Mutating a minibinder against a HicB-like antitoxin

The target is a HicB-like antitoxin domain-containing protein from Thalassospira.

Target sequence: MKQTYWGLVHTDDDGSFGISFPDFPGCVSAADTMTDLVELGTEALNFHIEGMHADGEDIPAPSPVVELEDGAVGIVAITATIPGKKRRINLTLDANLIDLIEAKYGKRAVSSFLEEAGRKAL

Starting binder sequence: SMSLLERILAVYYFADQLSRNRGIDTSKDPFFKAYKKAADEAVEEYERTGDVEAVGEKFKEKLLELGEKYGIRVKYSERSKMLLFRFRPAKQ

Backbone model:
Amino acid sequence: MKQTYWGLVHTDDDGSFGISFPDFPGCVSAADTMTDLVELGTEALNFHIEGMHADGEDIPAPSPVVELEDGAVGIVAITATIPGKKRRINLTLDANLIDLIEAKYGKRAVSSFLEEAGRKAL
Amino acid sequence: SMSLLERILAVYYFADQLSRNRGIDTSKDPFFKAYKKAADEAVEEYERTGDVEAVGEKFKEKLLELGEKYGIRVKYSERSKMLLFRFRPAKQ
């Protein structure tokens, strides 16, 4: 599931770029270039949304209007991946594989490992 | 081309400059106070040693530790070679 949010672009005197998200207080990032800012801003937004989802918080809908505020010099559209509702499932897997995952990442990491691997494969 | 040290410092700078209008209170949030202290120490260490890579790695490790201590989600992205943060909103 994907949704596009407005990011406000900021600059400073040394030529670096910052990004903030009006719909997500507390979501900010920075980069050397605009290309990197879009990429890092997307990662920051996805990380923030993943945290909200994990905490059971509702993800706000994109605001239809945004103003250049706080000295922002531009606006970019950032497309985020919205996590689906978690769904409990029952699996039967190779016990040696499960043991390897738990040994490397911890006893409760199997679900997180499988989600990450699945996202990479798709 | 900013170093890891410079990029992590830049996130603090922009969070601080935006605090009034984005629901972040850098003056009262204990995590931001600790972040500022760690940033000041990293700058001092860089001024002494000139080793931007080592200072950047220590600063990264310190912020991961502080995130755990203060309940702030902090993650290092191998893809972007940068820290990702979910800062706490200022209200409450």

All structures and rankings here come from computed predictions, not from measurements.

The first mutant changed the binder's alanine 10 to tyrosine and arginine 73 to glutamate. Ala10, in helix 1, grazed target Ala30, while Arg73, in a loop, lay against target Phe47 and Gly51 and formed a salt bridge with Asp55. The pair ranked worse than the starting design, which remained the template. Tyr10 reached target Asp12, Phe17, Gly18 and Ala30, but Glu73 put a negative charge beside Asp55. That repulsion may have outweighed the added packing.

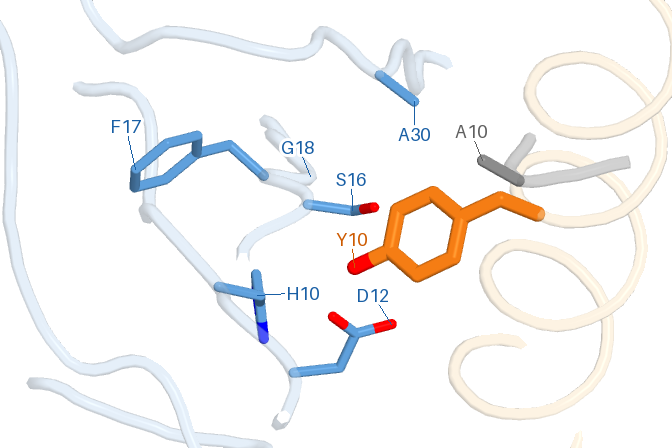
Alanine 10 to tyrosine near target Asp12, Phe17 and Ala30, with the old side chain gray, the new one orange and target residues blue. These views use one predicted model apiece and draw its polar contacts as dashes; a bond that most other predictions lack is treated as absent in the text.

Next, arginine 73 and leucine 84 both became isoleucine. Arg73 supplied the bridge to target Asp55, and Leu84, in strand 2, rested on target Glu43 and Phe47. Predicted binding was sharply reduced. Ile84 kept its neighbors and added target Ala44, whereas Ile73 held only Phe47. Binder Arg79 also lost its bridges to target Glu39 and Glu43, so poorer charge pairing with this acidic helix is a likely cause.

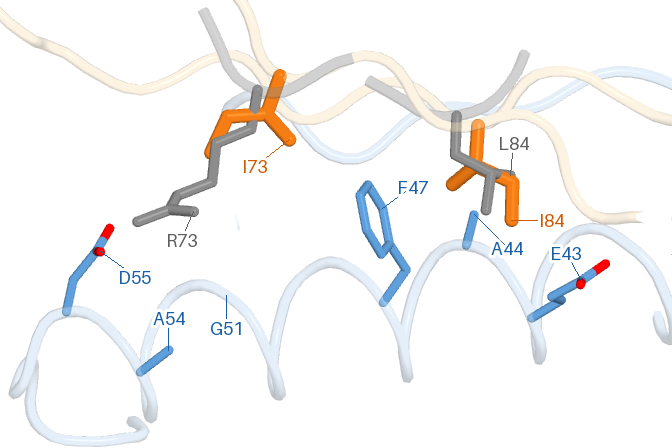
Leucine 84 and arginine 73 to isoleucine, with target Glu43, Phe47 and Asp55.

Arginine 22 to histidine came with methionine 82 to glutamate. Arg22, in helix 1, paired with target Asp70, and Met82, in strand 2, touched target Leu40. The mutant ranked about the same and was not kept. His22 hydrogen-bonded to Asp70 and Glu82 still lay against Leu40, so each may have partly filled the old role.

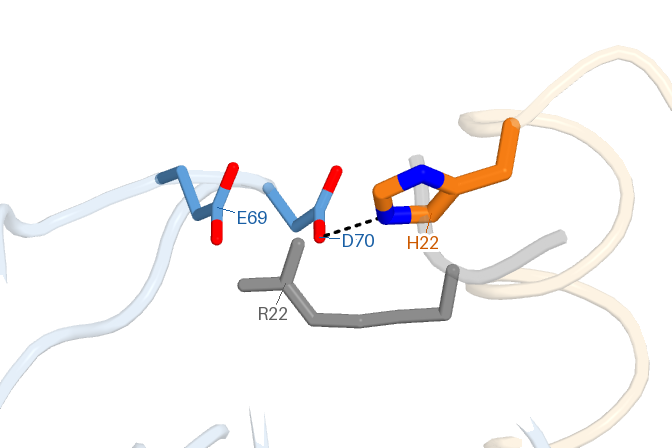
Arginine 22 to histidine near target Glu69 and Asp70, with the old binder laid onto the new pose.

Within helix 1, valine 11 went to glutamate and phenylalanine 14 to tyrosine. Val11 had sat on target Ser29, and Phe14 on target His10 and Gly18. The result was a large predicted loss. Tyr14 made hydrogen bonds to target Asp12 and Ser16, but Glu11 hardly engaged, and binder Phe87 lost its backbone hydrogen bond to target Gly26. A charged group may be costly where valine had fitted against a target strand.

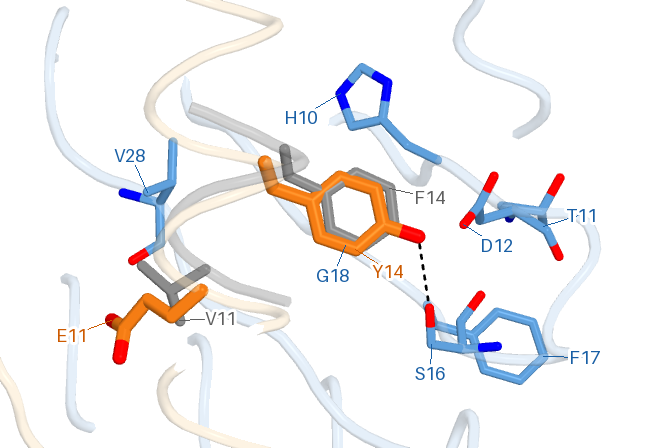
Phenylalanine 14 to tyrosine and valine 11 to glutamate, with target Asp12, Ser16 and Val28.

Another mutant changed leucine 18 to tyrosine and phenylalanine 59 to leucine. Leu18, in helix 1, touched target Asp70, while Phe59, in helix 3, had no lasting target contact. The modelled interaction got stronger, and both mutations entered the template. Tyr18 settled against target Ser20, Pro25 and Val28, and Leu59 stayed off the interface. An aromatic ring covering this largely nonpolar patch is the likelier explanation, though neither mutation was tested alone.

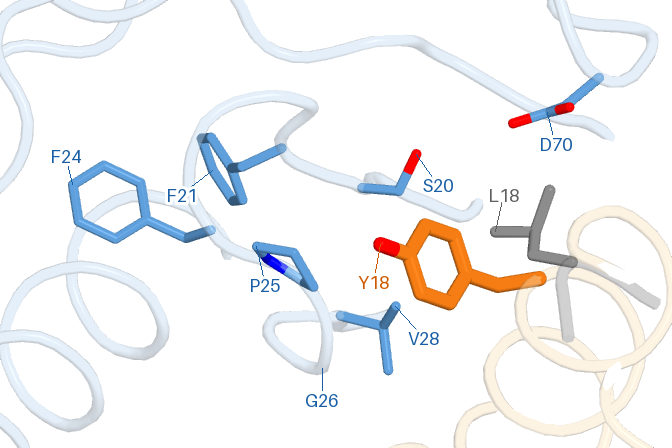
Leucine 18 to tyrosine, with target Ser20, Pro25, Val28 and Asp70.

Phenylalanine 14 to glutamine was then paired with arginine 22 to lysine. In this template, Phe14 spread over target His10 to Asp12, Ser16 to Gly18, and Ala30, while Arg22 only brushed target Asp70. This mutant ranked worse. Lys22 bridged to target Glu69, but Gln14 touched just Gly18 and Val28, and the backbone bond between binder Phe87 and target Gly26 disappeared. A polar amide probably substitutes poorly for a hydrophobic ring on these strands.

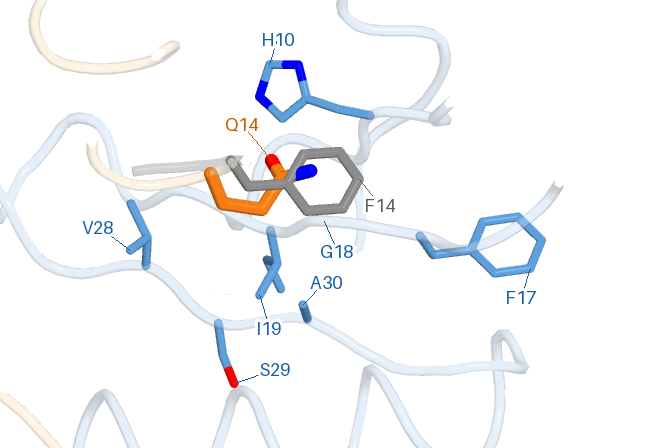
Phenylalanine 14 to glutamine, with target His10, Gly18 and Val28.

Serine 19, a helix 1 residue with no regular partner on the target, was changed to phenylalanine. Predicted binding improved, and the mutation was carried forward. Phe19 lay against target Gly26, and binder Val11 regained contact with target Ser29. Glycine leaves its backbone exposed, which plausibly gives a flat ring a surface to cover that serine could not reach.

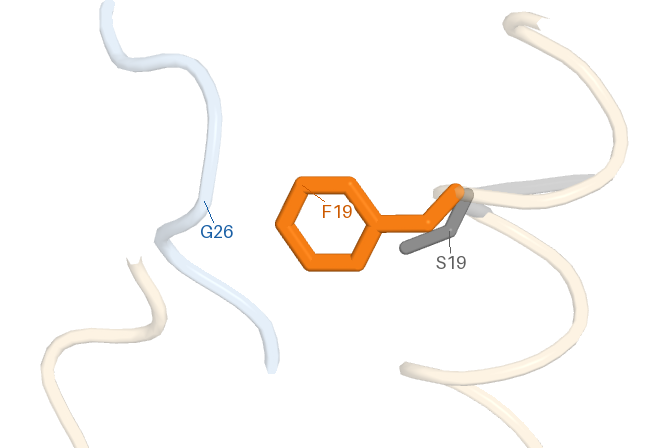
Serine 19 to phenylalanine beside target Gly26.

The next mutations were arginine 7 to histidine and arginine 88 to lysine. Arg7, in helix 1, skimmed target Asp32, Asp36 and Leu40, and loop residue Arg88 bridged to target Asp55 and Glu57. Together they were predicted to stabilize the complex, and both joined the template. His7 hydrogen-bonded to the backbone of target Ala30, the backbone of binder Ser1 bonded to target Asp32, and Lys88 kept the Glu57 bridge. Better anchoring of the binder's N-terminal end may explain the gain, although the mutations' effects cannot be separated.

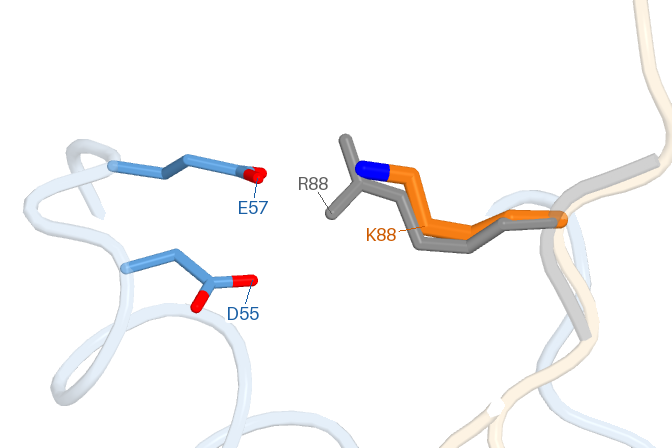
Arginine 88 to lysine, with target Asp55 and Glu57.

Loop arginines 79 and 86 were each changed to lysine. Arg79 barely reached target Glu39 and Glu43, while Arg86 lay along target His48, Gly51 and Met52 and bridged to Asp55 and Glu57. Predicted binding was essentially unchanged, and the template stayed. Lys86 kept the packing without the bridges, and binder Lys88 lost its bridge too, suggesting that these particular charge pairs contribute little.

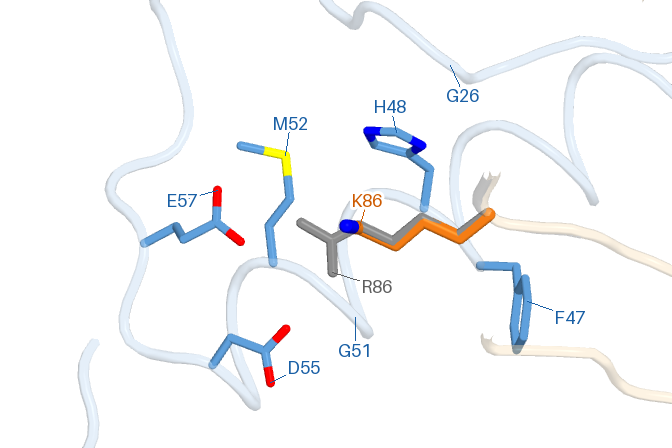
Arginine 86 to lysine, with target His48, Met52, Asp55 and Glu57.

Isoleucine 24 to phenylalanine altered a loop position with no persistent target contact. The ranking hardly moved. Phe24 found no partner either, which probably explains the lack of effect.

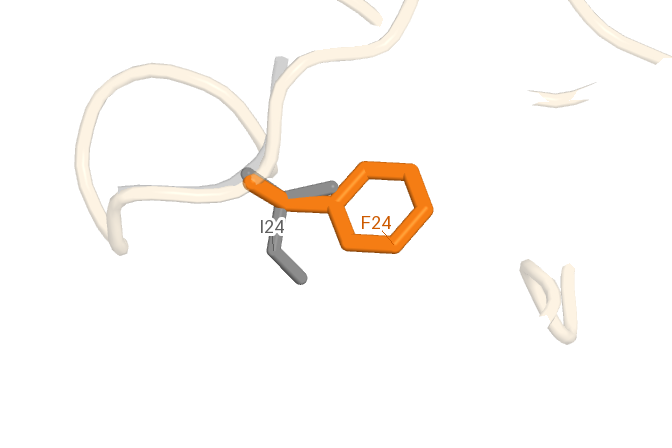
Isoleucine 24 to phenylalanine, with no target residue close enough to draw.

Phenylalanine 14 to tyrosine returned, now with leucine 84 to proline. Phe14 covered the target strands around Gly18, and Leu84 touched target Glu43 and Phe47. There was no clear predicted gain or loss. Tyr14 kept most of the packing and hydrogen-bonded to target Asp12 and Ser16, Pro84 kept leucine's partners, and binder His7 lost its bond to target Ala30. Tyrosine thus looks tolerable, which points to Glu11 as the likelier cause of the earlier large loss.

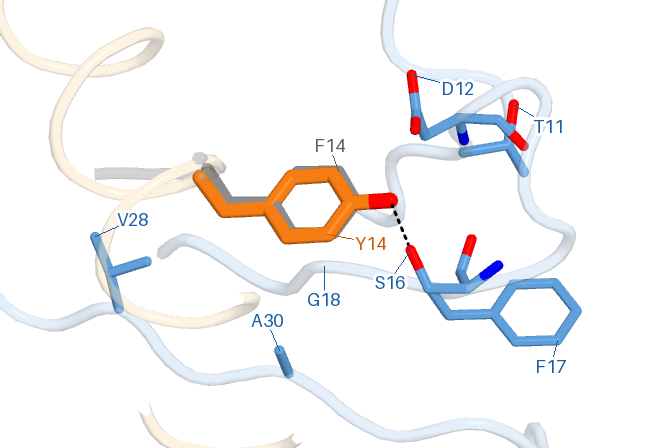
Phenylalanine 14 to tyrosine, with target Asp12, Ser16 and Phe17.

Phenylalanine 14 to isoleucine was combined with phenylalanine 85 to lysine. Unlike the broadly engaged Phe14, Phe85 in strand 2 only grazed target Gly26 and Phe47. The modelled interaction got much weaker. The binder could not be placed reliably, so there are no contacts to explain why. Branched isoleucine might fit the strands poorly, or lysine might disturb the binder's own hydrophobic packing.

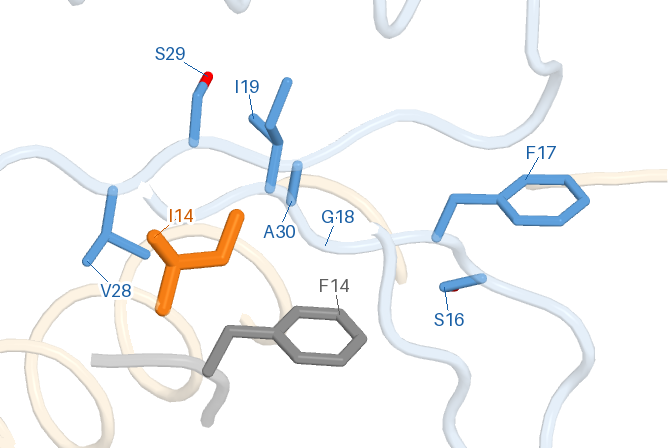
Phenylalanine 14 to isoleucine, laid onto the earlier design's pose, near target Phe17, Gly18 and Val28.

Tyrosine 13, which leaned on target Asp12 from helix 1, became phenylalanine. This mutant ranked level with the template. Phe13 made the same contact, so the hydroxyl appears dispensable.

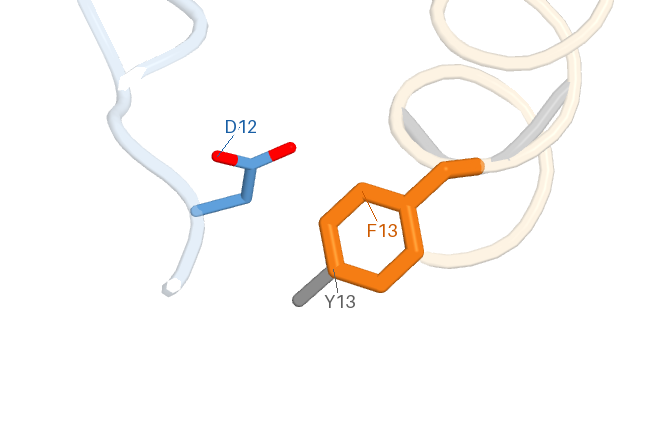
Tyrosine 13 to phenylalanine beside target Asp12.

Phenylalanine 14 to tyrosine was also tried with lysine 75 to arginine. Phe14 occupied its usual patch, and Lys75, in strand 1, rested on target Phe47. Predicted binding stayed about the same. Tyr14 again bonded to target Asp12 and Ser16, while Arg75 added contact with target Lys120 and a bridge to Glu50. Such polar contacts may only repay the cost of displacing water.

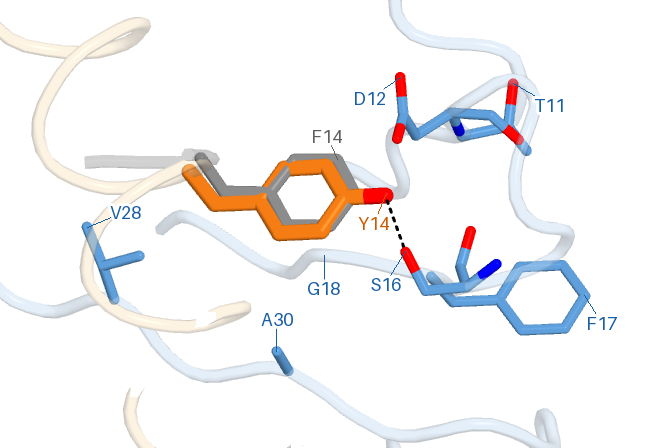
Phenylalanine 14 to tyrosine, with target Asp12, Ser16 and Gly18.

Arginine 79 to lysine was next paired with leucine 84 to valine. Arg79 sat at the fringe of target Glu39 and Glu43, and Leu84 against Glu43 and Phe47. The modelled interaction held steady. Lys79 remained peripheral, and Val84 kept leucine's partners and added target Ala44. Since valine branches like isoleucine, the earlier double isoleucine mutant probably suffered mainly from losing Arg73.

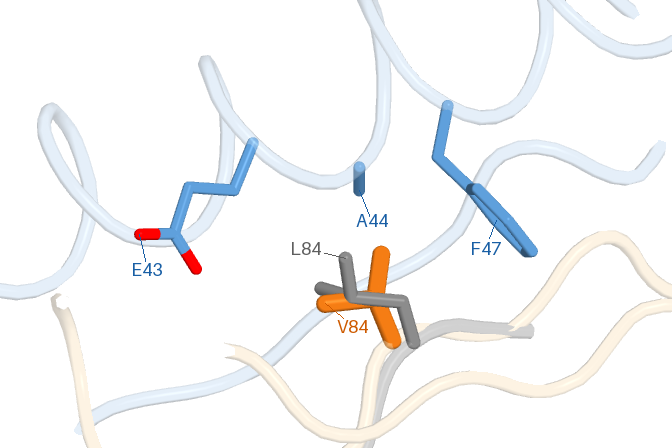
Leucine 84 to valine, with target Glu43, Ala44 and Phe47.

Asparagine 21, touching target Asp70 from helix 1, was changed to proline. The ranking was much as before. Pro21 scarcely reached Asp70, and binder Ala15 lost contact with target Val28. Proline often disrupts helices, but may be tolerated this close to the helix's end.

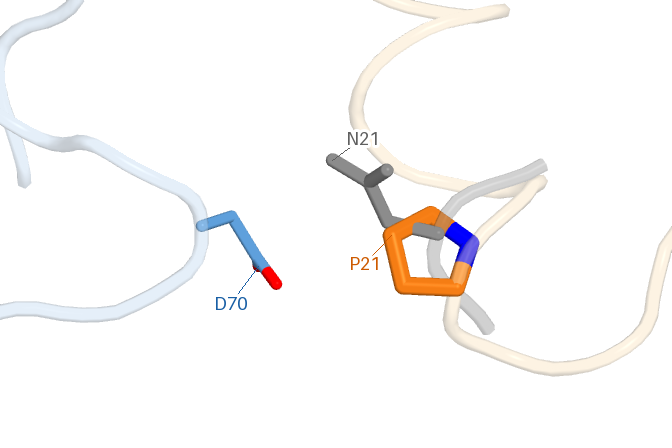
Asparagine 21 to proline beside target Asp70.

Phenylalanine 14 to leucine and leucine 84 to methionine altered the residues facing target Gly18 and Phe47, respectively. The pair was predicted neither to stabilize nor to destabilize the complex. Leu14 covered a smaller patch of target His10, Gly18 and Val28, and Met84 preserved the old contacts. Leucine's hydrophobicity may suffice, perhaps helped by new contacts from binder Met2 and His7 around target Ala30.

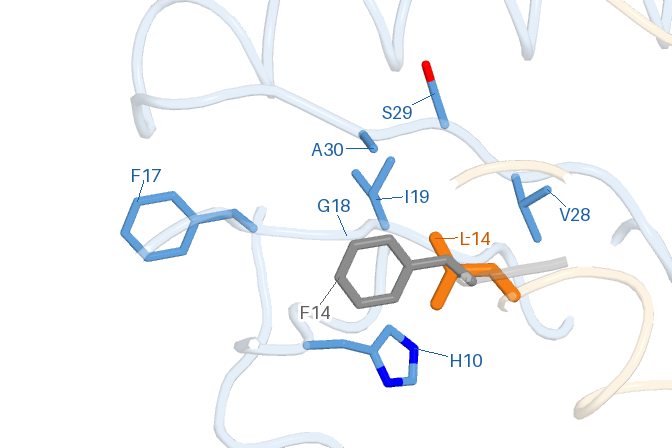
Phenylalanine 14 to leucine, with target His10, Gly18 and Val28.

Phenylalanine 14 to leucine also appeared with lysine 88 to asparagine, replacing the ring on the target strands and a partner of target Glu57. Predicted binding was again unchanged. Leu14 touched target His10 and Val28, and Asn88 had no lasting contact, further suggesting that the bridge from position 88 is optional.

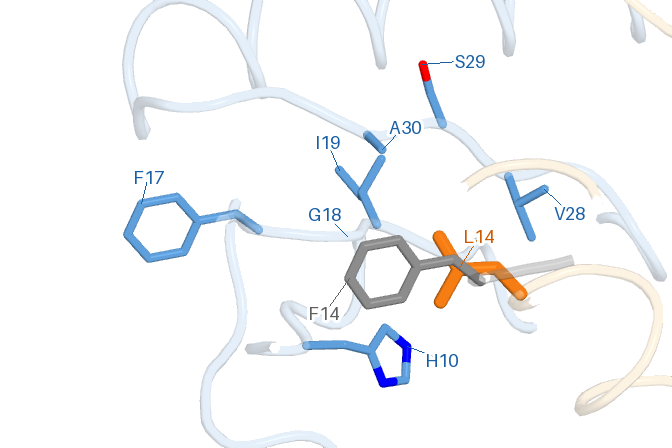
Phenylalanine 14 to leucine, with target His10, Val28 and Ala30.

Leucine 84, on target Glu43 and Phe47, was changed by itself to phenylalanine. It ranked alongside the template and was not kept. The ring additionally reached target Leu40 and Ala44, so this site seems to accommodate extra bulk without rewarding it.

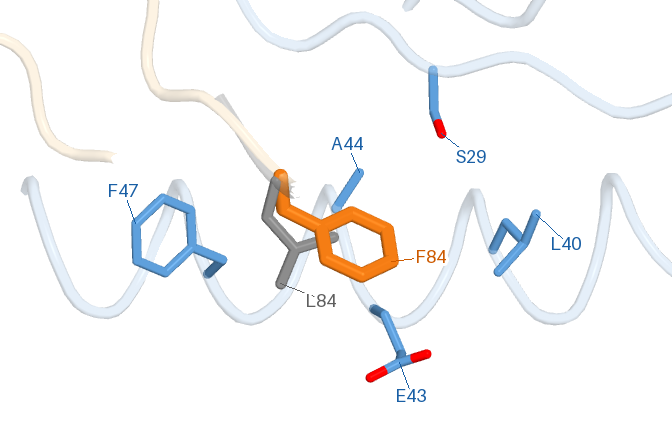
Leucine 84 to phenylalanine, with target Leu40, Glu43, Ala44 and Phe47.

The best design was the template carrying His7, Tyr18, Phe19, Leu59 and Lys88. It ranked far better than the start, with a confidently predicted interface.

Final binder sequence: SMSLLEHILAVYYFADQYFRNRGIDTSKDPFFKAYKKAADEAVEEYERTGDVEAVGEKLKEKLLELGEKYGIRVKYSERSKMLLFRFKPAKQ

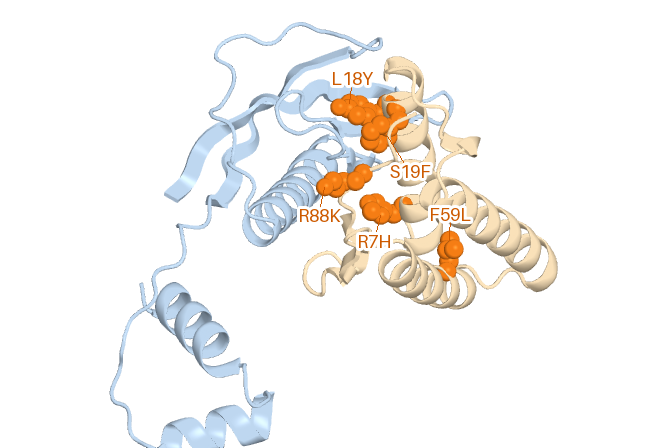
The final complex, with the target pale blue, the binder pale orange and side chains that differ from the start as orange spheres.

The predictions favor a binder whose helix 1 lays hydrophobic side chains across the target's strands and the adjoining loop. That means valine at 11 against target Ser29, phenylalanine, tyrosine or leucine at 14 near target His10, and aromatic rings at 18 and 19 over target Pro25, Gly26 and Val28. Phe19 was the only gain isolated by a single mutation. Histidine at 7, bonding to the backbone of target Ala30, also belongs to the favored combination.

Along the target's acidic helix, the predictions favor keeping binder Arg73, which both covers target Phe47 and pairs with Asp55. Binder position 84 accepts a range of nonpolar side chains, and position 86 takes arginine or lysine against target His48 and Met52. The backbone bond from binder Phe87 to target Gly26 also seems worth preserving.

The changes to avoid, all inferred from double mutants, are glutamate at 11, glutamine at 14, glutamate or isoleucine at 73, and isoleucine at 14 together with lysine at 85. Extra hydrogen bonds at 14, a new salt bridge at 75 and more bulk at 84 brought no predicted gain.